# Nanobody substitutions against SdpR

The target is the transcriptional repressor SdpR from Planctomycetota.

Target sequence: MAEPSRTPEIECAVFLKALGDPLRLQIVRGLQSGPLSVSDIALSLDQEIGVVSHHLRVLFHAHVVTTQRDGKFIYYSLSEDLLNPRTRKQLLDFGCCKLDIGPMTTH

Starting nanobody, numbered sequentially along the chain: QVQLQESGGGLVQAGGSLRLSCAASGTTISDKAMGWYRQAPGKQREWVAGIFSNGSTEYADFVKGRFTISRDNAKNTVFLQMNSLKPEDTAVYYCNRGGGGLLSGGFPWGKGTQVTVSS

The predicted pose of the binder on its target:
């Protein structure tokens, strides 16, 4: 079969692997509130920019995030395909599966 | 109460230098990620420099080589040394604490300190 992408388990596994890291999950949860630059994420998580940039590249290649340049900075956002306007922002809809990553936490 | 107080701003001629200070009360900023930001009138606040818990530093490209972030943990204070200032550096400068995670809703901002660079 030349079309394995039609298997829900395979599609879901791709997204779960991309989210299967503590830092990547924290990044995704932060992006639920809006776009962020690498520098914003790095400082907020107290992680080196190179480490954060690597994790963002993993999320980008899995189509979890998209980029937009705004002047001097590149901003990352959750892919619009993942956000269901009918549900809370905590529910990510990959088409093949849905993941509830919990409510946003404030201090 | 947690408060951040920025100081050291002022009016300076292009090519001059200023040293900004960020003192904290009600919380420690020792061994915490800290950042400097700036906001010009009608523009969004933008990141300028950061110092991470391990002591490493990072800078926005537009200040690299001219600005230096540092801290004195004994004084619970972070500094921004600004050299070779340009009129484009005119803004209100703020410090802020990182390391609280992206979901914390952010650390409270101080009043900032005005930097004005005349041509």
């Amino acid at each position: 079969m030349a079309e394995p992408s039609r298997t829900p388990e395979i599609e879901c596994a791709v997204f779960l692997k991309a989210l299967g890291d503590p830092l990547r999950l924290q990044i995704v949860r932060g992006l639920q509130s809006g776009p962020l630059s690498v520098s914003d994420i790095a400082l907020s998580l107290d992680q080196e920019i190179g480490v954060v940039s690597h994790h963002l590249r993993v999320l980008f290649h899995a189509h979890v995030v998209t980029t937009q340049r705004d002047g001097k900075f590149i901003y990352y956002s959750l892919s619009e395909d993942l956000l269901n306007p009918r549900t809370r922002k905590q529910l990510l809809d990959f088409g093949c599966c849905k993941l509830d990553i919990g409510p946003m936490t404030t201090h | 109460q947690v408060q951040l107080q920025e100081s050291g701003g002022g009016l300076v001629q292009a090519g001059g230098s200023l040293r900004l200070s960020c003192a904290a009360s009600g919380t420690t900023i020792s061994d915490k990620a800290m950042g400097w930001y700036r906001q010009a009138p009608g523009k969004q606040r933008e990141w300028v420099a950061g110092i991470f818990s391990n002591g490493s530093t990072e800078y926005a490209d537009f200040v690299k080589g001219r600005f230096t972030i540092s801290r004195d943990n004994a004084k619970n204070t972070v500094f921004l040394q600004m050299n070779s200032l340009k009129p484009e550096d005119t803004a209100v400068y703020y410090c802020n604490r990182g390391g609280g995670g992206l979901l914390s809703g952010g650390f409270p901002w101080g009043k900032g300190t005005q930097v004005t660079v005349s041509s």

Structures and substitution effects alike come from computational prediction, not measurement.

## G35N and F52H

In terms of predicted binding, G35N with F52H is neither a gain nor a loss, so the starting design remains the incumbent. Binder F52 in CDR2 lies against target A42, L43, D46 and Q47. The mutant docks differently, with H52 hydrogen bonding to target S37 and resting on S39 and F73, while N35 bonds to target D70. The new contacts apparently just offset the old.

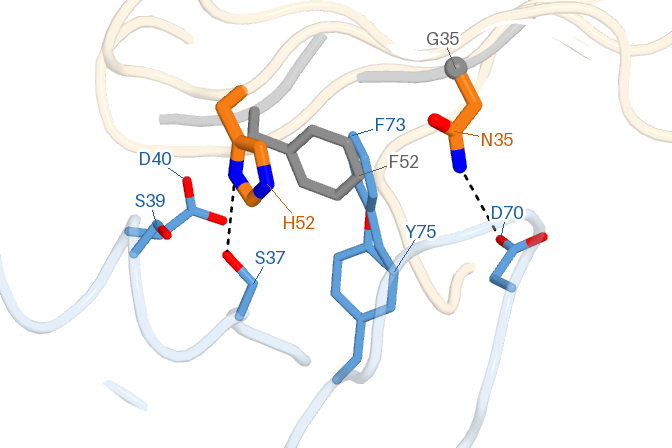
F52H and G35N near target S37, S39, D70 and F73, with old side chains gray, new ones orange and target residues blue. These views use one predicted model apiece and draw its polar contacts as dashes; the text counts only contacts that most of the models share.

## G99R and S104G

The modelled interaction with the G99R/S104G mutant is essentially unaffected, and the incumbent stays. In CDR3, R99 reaches target L36 where glycine only grazed L43 and S44, while G104 gives up serine's contact with target H107. Either both changes matter little or they cancel.

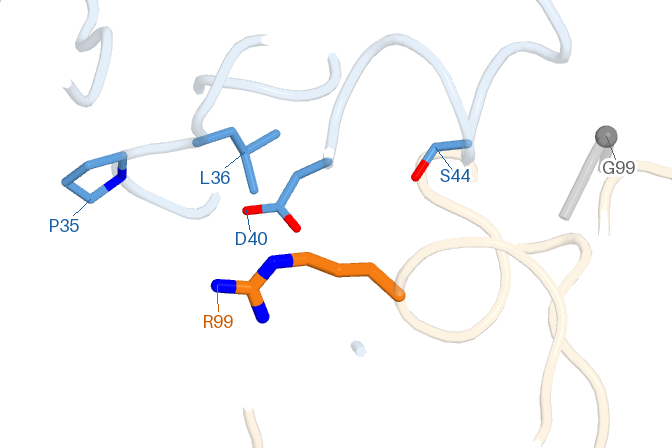
G99R near target P35, L36, D40 and S44.

## G98M and G100W

G98M with G100W on this target: probable severe impairment, so neither is kept. Binder G98 only brushes target L43 and S44, G100 has no stable partner, and the mutant cannot be placed reliably. Two bulky residues may crowd CDR3 or restrict its backbone.

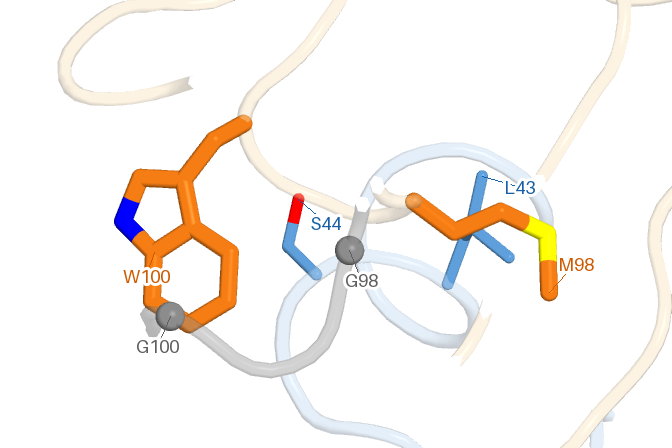
G98M and G100W near target L43 and S44.

## G98P and L102N

The G98P/L102N mutant is classed as enhancing predicted affinity and becomes the incumbent. Where glycine made little contact, P98 sits against target D40 and L43, and its backbone hydrogen bonds to S44. Binder L102 covered target G30, L36, I41 and S44, whereas N102 bonds to R29, Q32 and T105. The pose shifts, bringing binder W47 onto target I49. Proline may stiffen the loop while asparagine finds polar partners, but their contributions cannot be separated here.

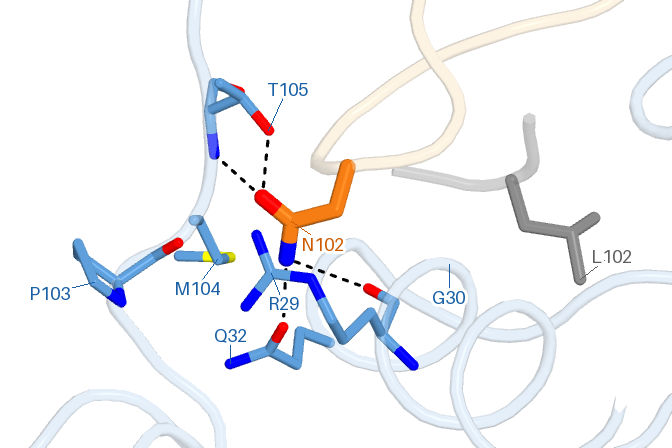
L102N near target R29, Q32, M104 and T105.

## G35H and E58S

For predicted binding, G35H with E58S is a big step backward, and both are dropped. Binder G35 just skims target L43, while E58 leans on target I49 and bonds to its backbone. Serine would remove a like-charge pairing with target E48, yet no convincing complex emerges. Lost I49 contact or crowding by histidine could be responsible.

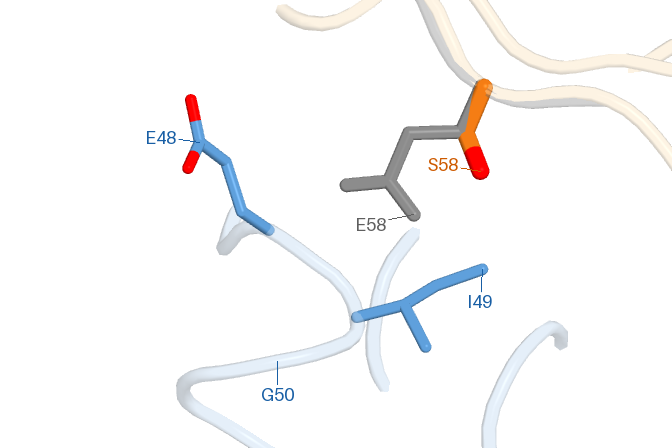
E58S near target E48, I49 and G50.

## N102R and S104P

The computed interaction suffers badly with N102R and S104P, so the incumbent stands. Binder N102 bonds to target R29, Q32 and T105, while S104 hardly reaches H107. The mutant has no dependable pose. Arginine might be repelled by target R29, or proline might distort CDR3.

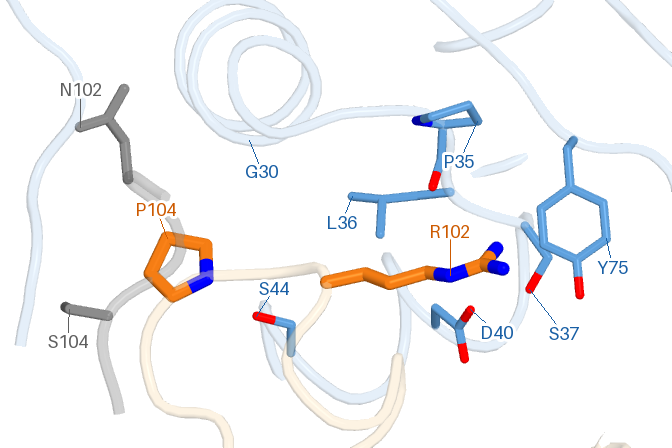
N102R and S104P near target G30, L36, D40 and S44.

## M34V and S53Y

M34V with S53Y: probably a major impairment, and not carried forward. Binder M34 is marginal to target L43, but S53 holds target D46 through both backbone and side-chain hydrogen bonds. With no trustworthy placement for the mutant, I can only infer that tyrosine is too long to reproduce that arrangement.

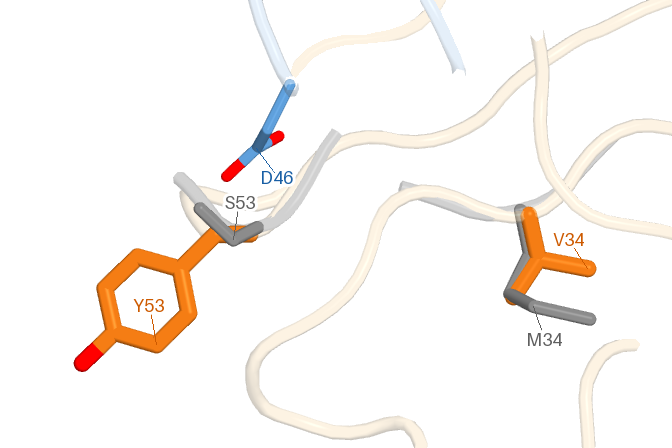
S53Y and M34V with target D46.

## P98T

P98T classifies as strongly affinity-reducing in the prediction, so proline stays. The incumbent's P98 fits against target D40, L43 and S44, while the threonine mutant finds no credible binding mode. This substitution stands alone, suggesting that proline's ring or backbone constraint matters.

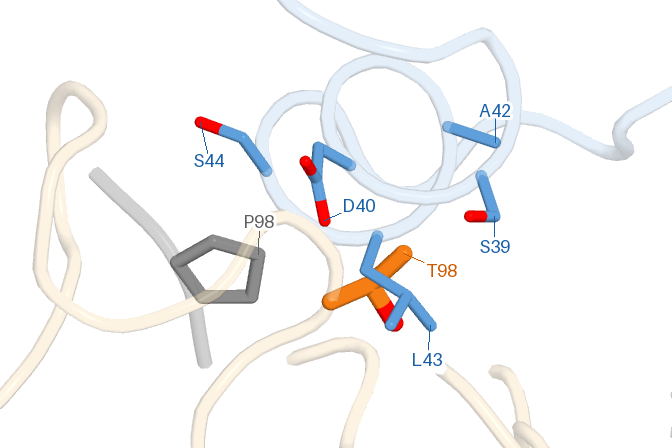
P98T near target D40, L43 and S44.

## S56N

S56N neither raises nor lowers predicted binding appreciably and is not adopted. Binder S56 scarcely meets target E48, whereas asparagine hydrogen bonds to it. Elsewhere, binder N102 loses contact with target M104. A bond at the edge of an interface often earns little, because water is a competing partner.

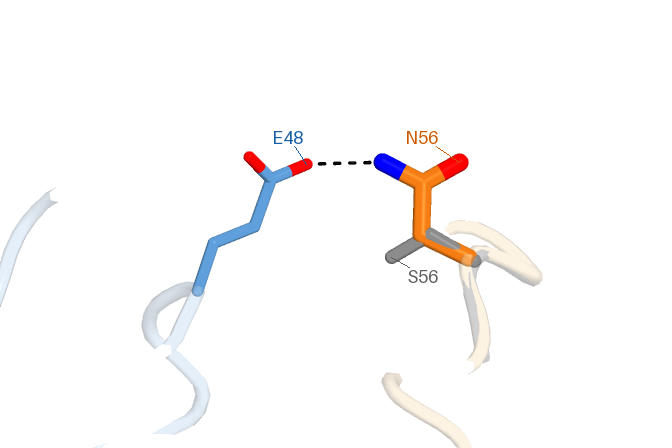
S56N beside target E48.

## G100L

The predicted interaction benefits from G100L, which becomes the incumbent. Glycine barely reached target G30 and S33. Leucine nestles among target G30, L36, I41, S44 and L45 and adds a backbone bond to S44. This is largely the patch that binder L102 originally covered, and refilling it with a hydrophobic side chain plausibly explains the gain. Meanwhile, binder N102 trades target R29 and Q32 for S33.

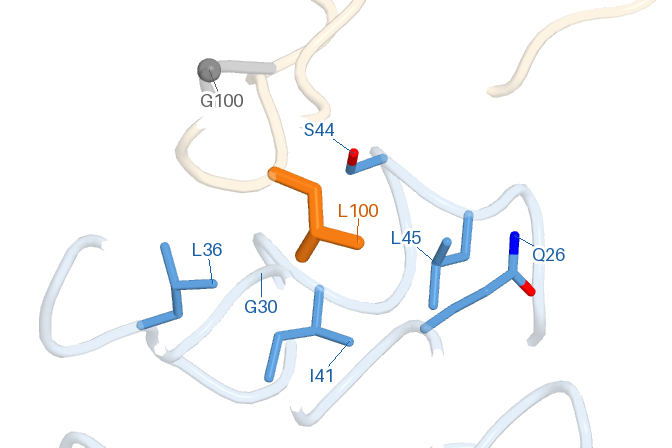
G100L among target G30, L36, I41, S44 and L45.

## S56H and G105S

S56H with G105S on this target: probable improvement, and both join the incumbent. Binder S56 now has a hydrogen bond to target E48, which histidine gives up while keeping the packing. S105 just grazes target H107, where glycine had no steady contact.

Elsewhere, binder L100 and L103 pick up target Q26 and N102 regains M104, while P98 and L100 lose their backbone bonds to S44. The gain may come from CDR3 settling differently, but neither substitution can take sole credit.

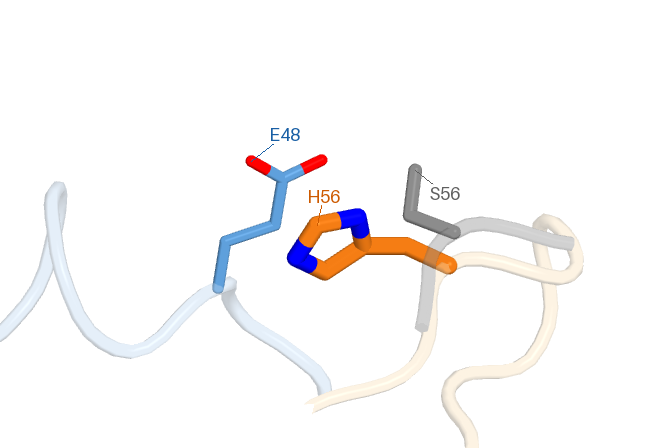
S56H beside target E48.

## E58P

E58P falls in the affinity-reducing class, by a wide predicted margin, and is discarded. Binder E58 rests on target I49 despite the nearby negative charge of E48. Proline removes that repulsion, but the complex no longer models convincingly. Lost packing or a disturbed nanobody backbone could explain it.

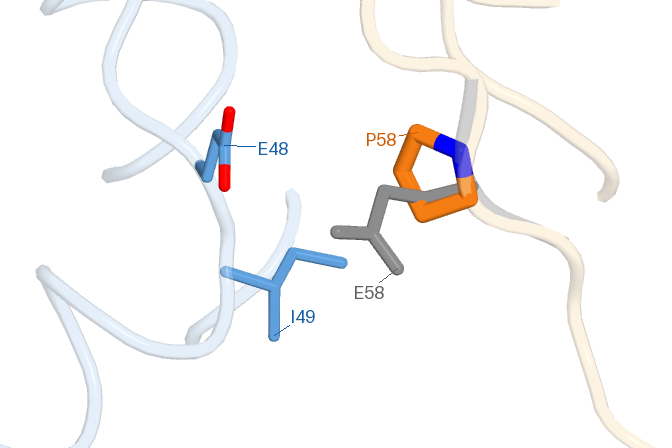
E58P near target E48 and I49.

## L100Y

In modelled binding, L100Y is a step down, so leucine remains. Tyrosine retains leucine's contacts with target Q26, G30, I41 and L45, adds L36, S44 and M104, and bonds to the backbone of Q26 and I27. Binder L103 loses target Q26. The richer contacts do not explain the decline, though the larger, more polar ring may fit less comfortably.

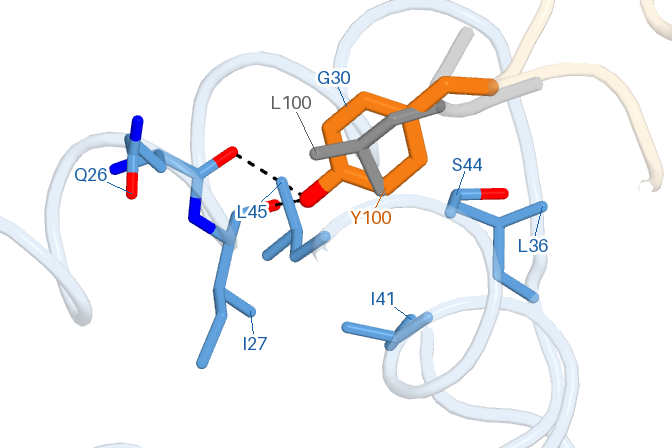
L100Y among target Q26, I27, G30, I41 and L45.

## D31K and S53V

The expected interaction suffers heavily with D31K and S53V, and neither is retained. Binder D31 is at the fringe of target D46, and lysine forms no lasting contact despite its complementary charge. V53 keeps the backbone bond to D46 but lacks serine's hydroxyl bond, and binder L100 loses target Q26. The missing hydroxyl is a likely cause, although D31K may contribute.

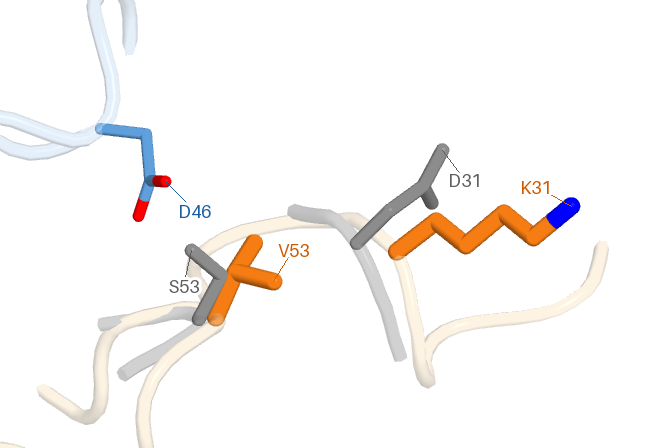
S53V and D31K with target D46.

## M34V and L103V

M34V with L103V: probably a wash, leaving the incumbent in place. Like methionine, V34 only skims target L43. The shorter V103 keeps target R29 but loses Q26, while binder Y37 gains L43. Since M34V is tolerated here, S53Y looks the likelier cause of the earlier M34V/S53Y setback.

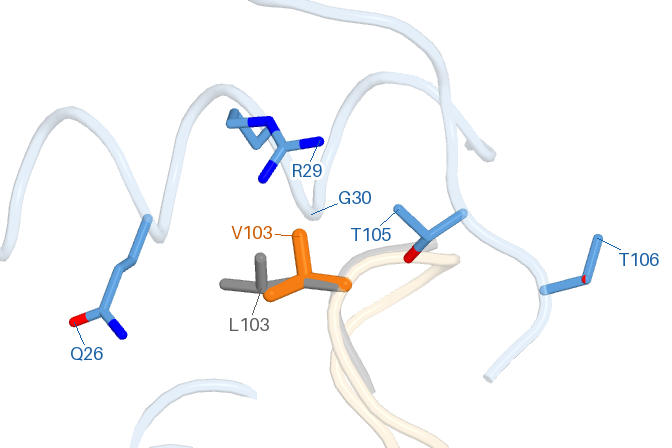
L103V near target Q26, R29 and G30.

## L100K and S104W

The L100K/S104W mutant rates as affinity-reducing in the model and is set aside. K100 leaves leucine's hydrophobic patch for target S33, G34 and L36. W104, replacing a serine with no stable contact, takes over the patch, including target Q26, G30, I41 and L45. Binder N102 loses its bonds to target S33, and Q44 its bond to D70. Filling the patch from another position seems not to repay the rearrangement.

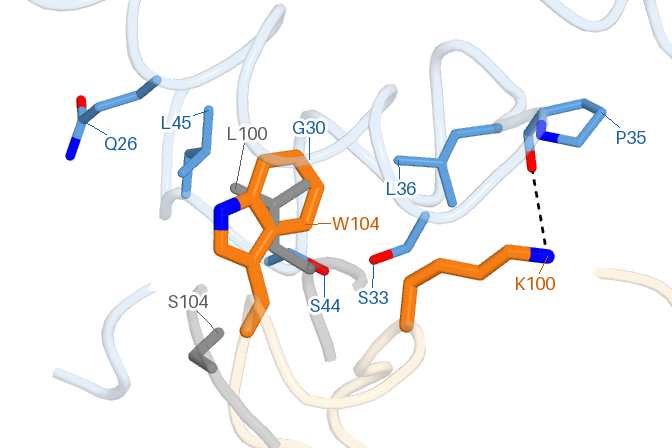
L100K and S104W near target Q26, G30, S33, L36 and L45.

## P98V

Predicted binding takes a large step backward with P98V, so the incumbent holds. Valine keeps none of proline's packing on target D40 and L43. Framework contacts go too: binder Y37 with target D40, Q44 with D70, and E46 with F73. Together with P98T, this suggests that similar size cannot replace proline's geometry.

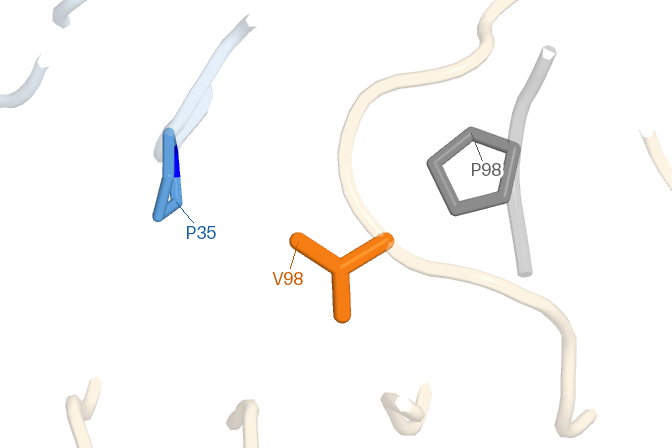
P98V with target P35.

## A33H

The computed interaction suffers sharply with A33H, which is not kept. Binder A33 in CDR1 sits against target L43 and D46. Histidine keeps both, adds S44 and bonds to the L43 backbone, but the same framework contacts disappear as with P98V. The larger side chain may lever the nanobody away from target D40, D70 and F73.

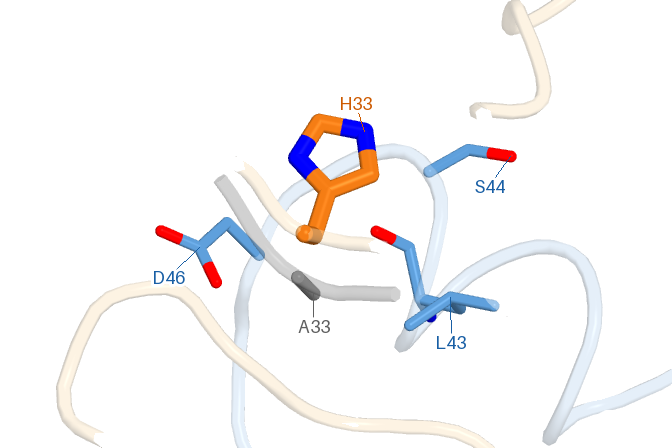
A33H near target L43, S44 and D46.

## A33T and S53A

A33T with S53A on this target: probable major impairment, and the incumbent is unchanged. The mutant yields no reliable complex. Threonine adds bulk where binder A33 meets target L43 and D46, and alanine removes the S53 hydroxyl that bonds to D46. Either could account for the loss.

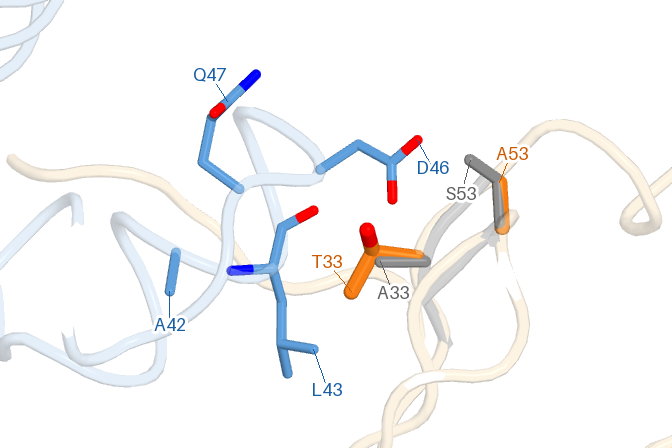
A33T and S53A near target A42, L43, D46 and Q47.

## The resulting design

The best design carries S56H, G98P, G100L, L102N and G105S. It is predicted to bind far better than the start, with moderate confidence in the modelled interface.

Final sequence: QVQLQESGGGLVQAGGSLRLSCAASGTTISDKAMGWYRQAPGKQREWVAGIFSNGHTEYADFVKGRFTISRDNAKNTVFLQMNSLKPEDTAVYYCNRPGLGNLSSGFPWGKGTQVTVSS

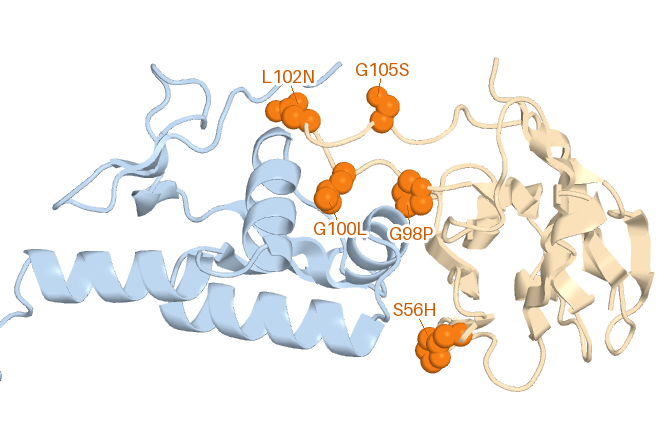
The final complex, with the target pale blue, the binder pale orange and side chains that differ from the start as orange spheres.

## What SdpR wants from a binder

The predictions favor a binder built around the target helix from S39 to L45. That means proline at binder 98 against target D40 and L43, and leucine at 100 in the patch formed by target Q26, G30, I41 and L45. Small residues suit the area around target D46: alanine at binder 33 and a hydrogen-bonding serine at 53, although 53 is only ever changed alongside another position.

Around this core, the favored design has aromatic binder F52 over target A42 and L43, E58 against target I49, and polar N102 bonding to target S33. Its framework residues Y37, Q44 and E46 engage target D40, D70 and K72, respectively. Binder positions 34, 56 and 103 appear more forgiving.

The predictions argue against adding bulk at 33, replacing proline at 98, putting tyrosine at 100 or proline at 58, and chasing local contacts at the expense of the framework's hold on the target.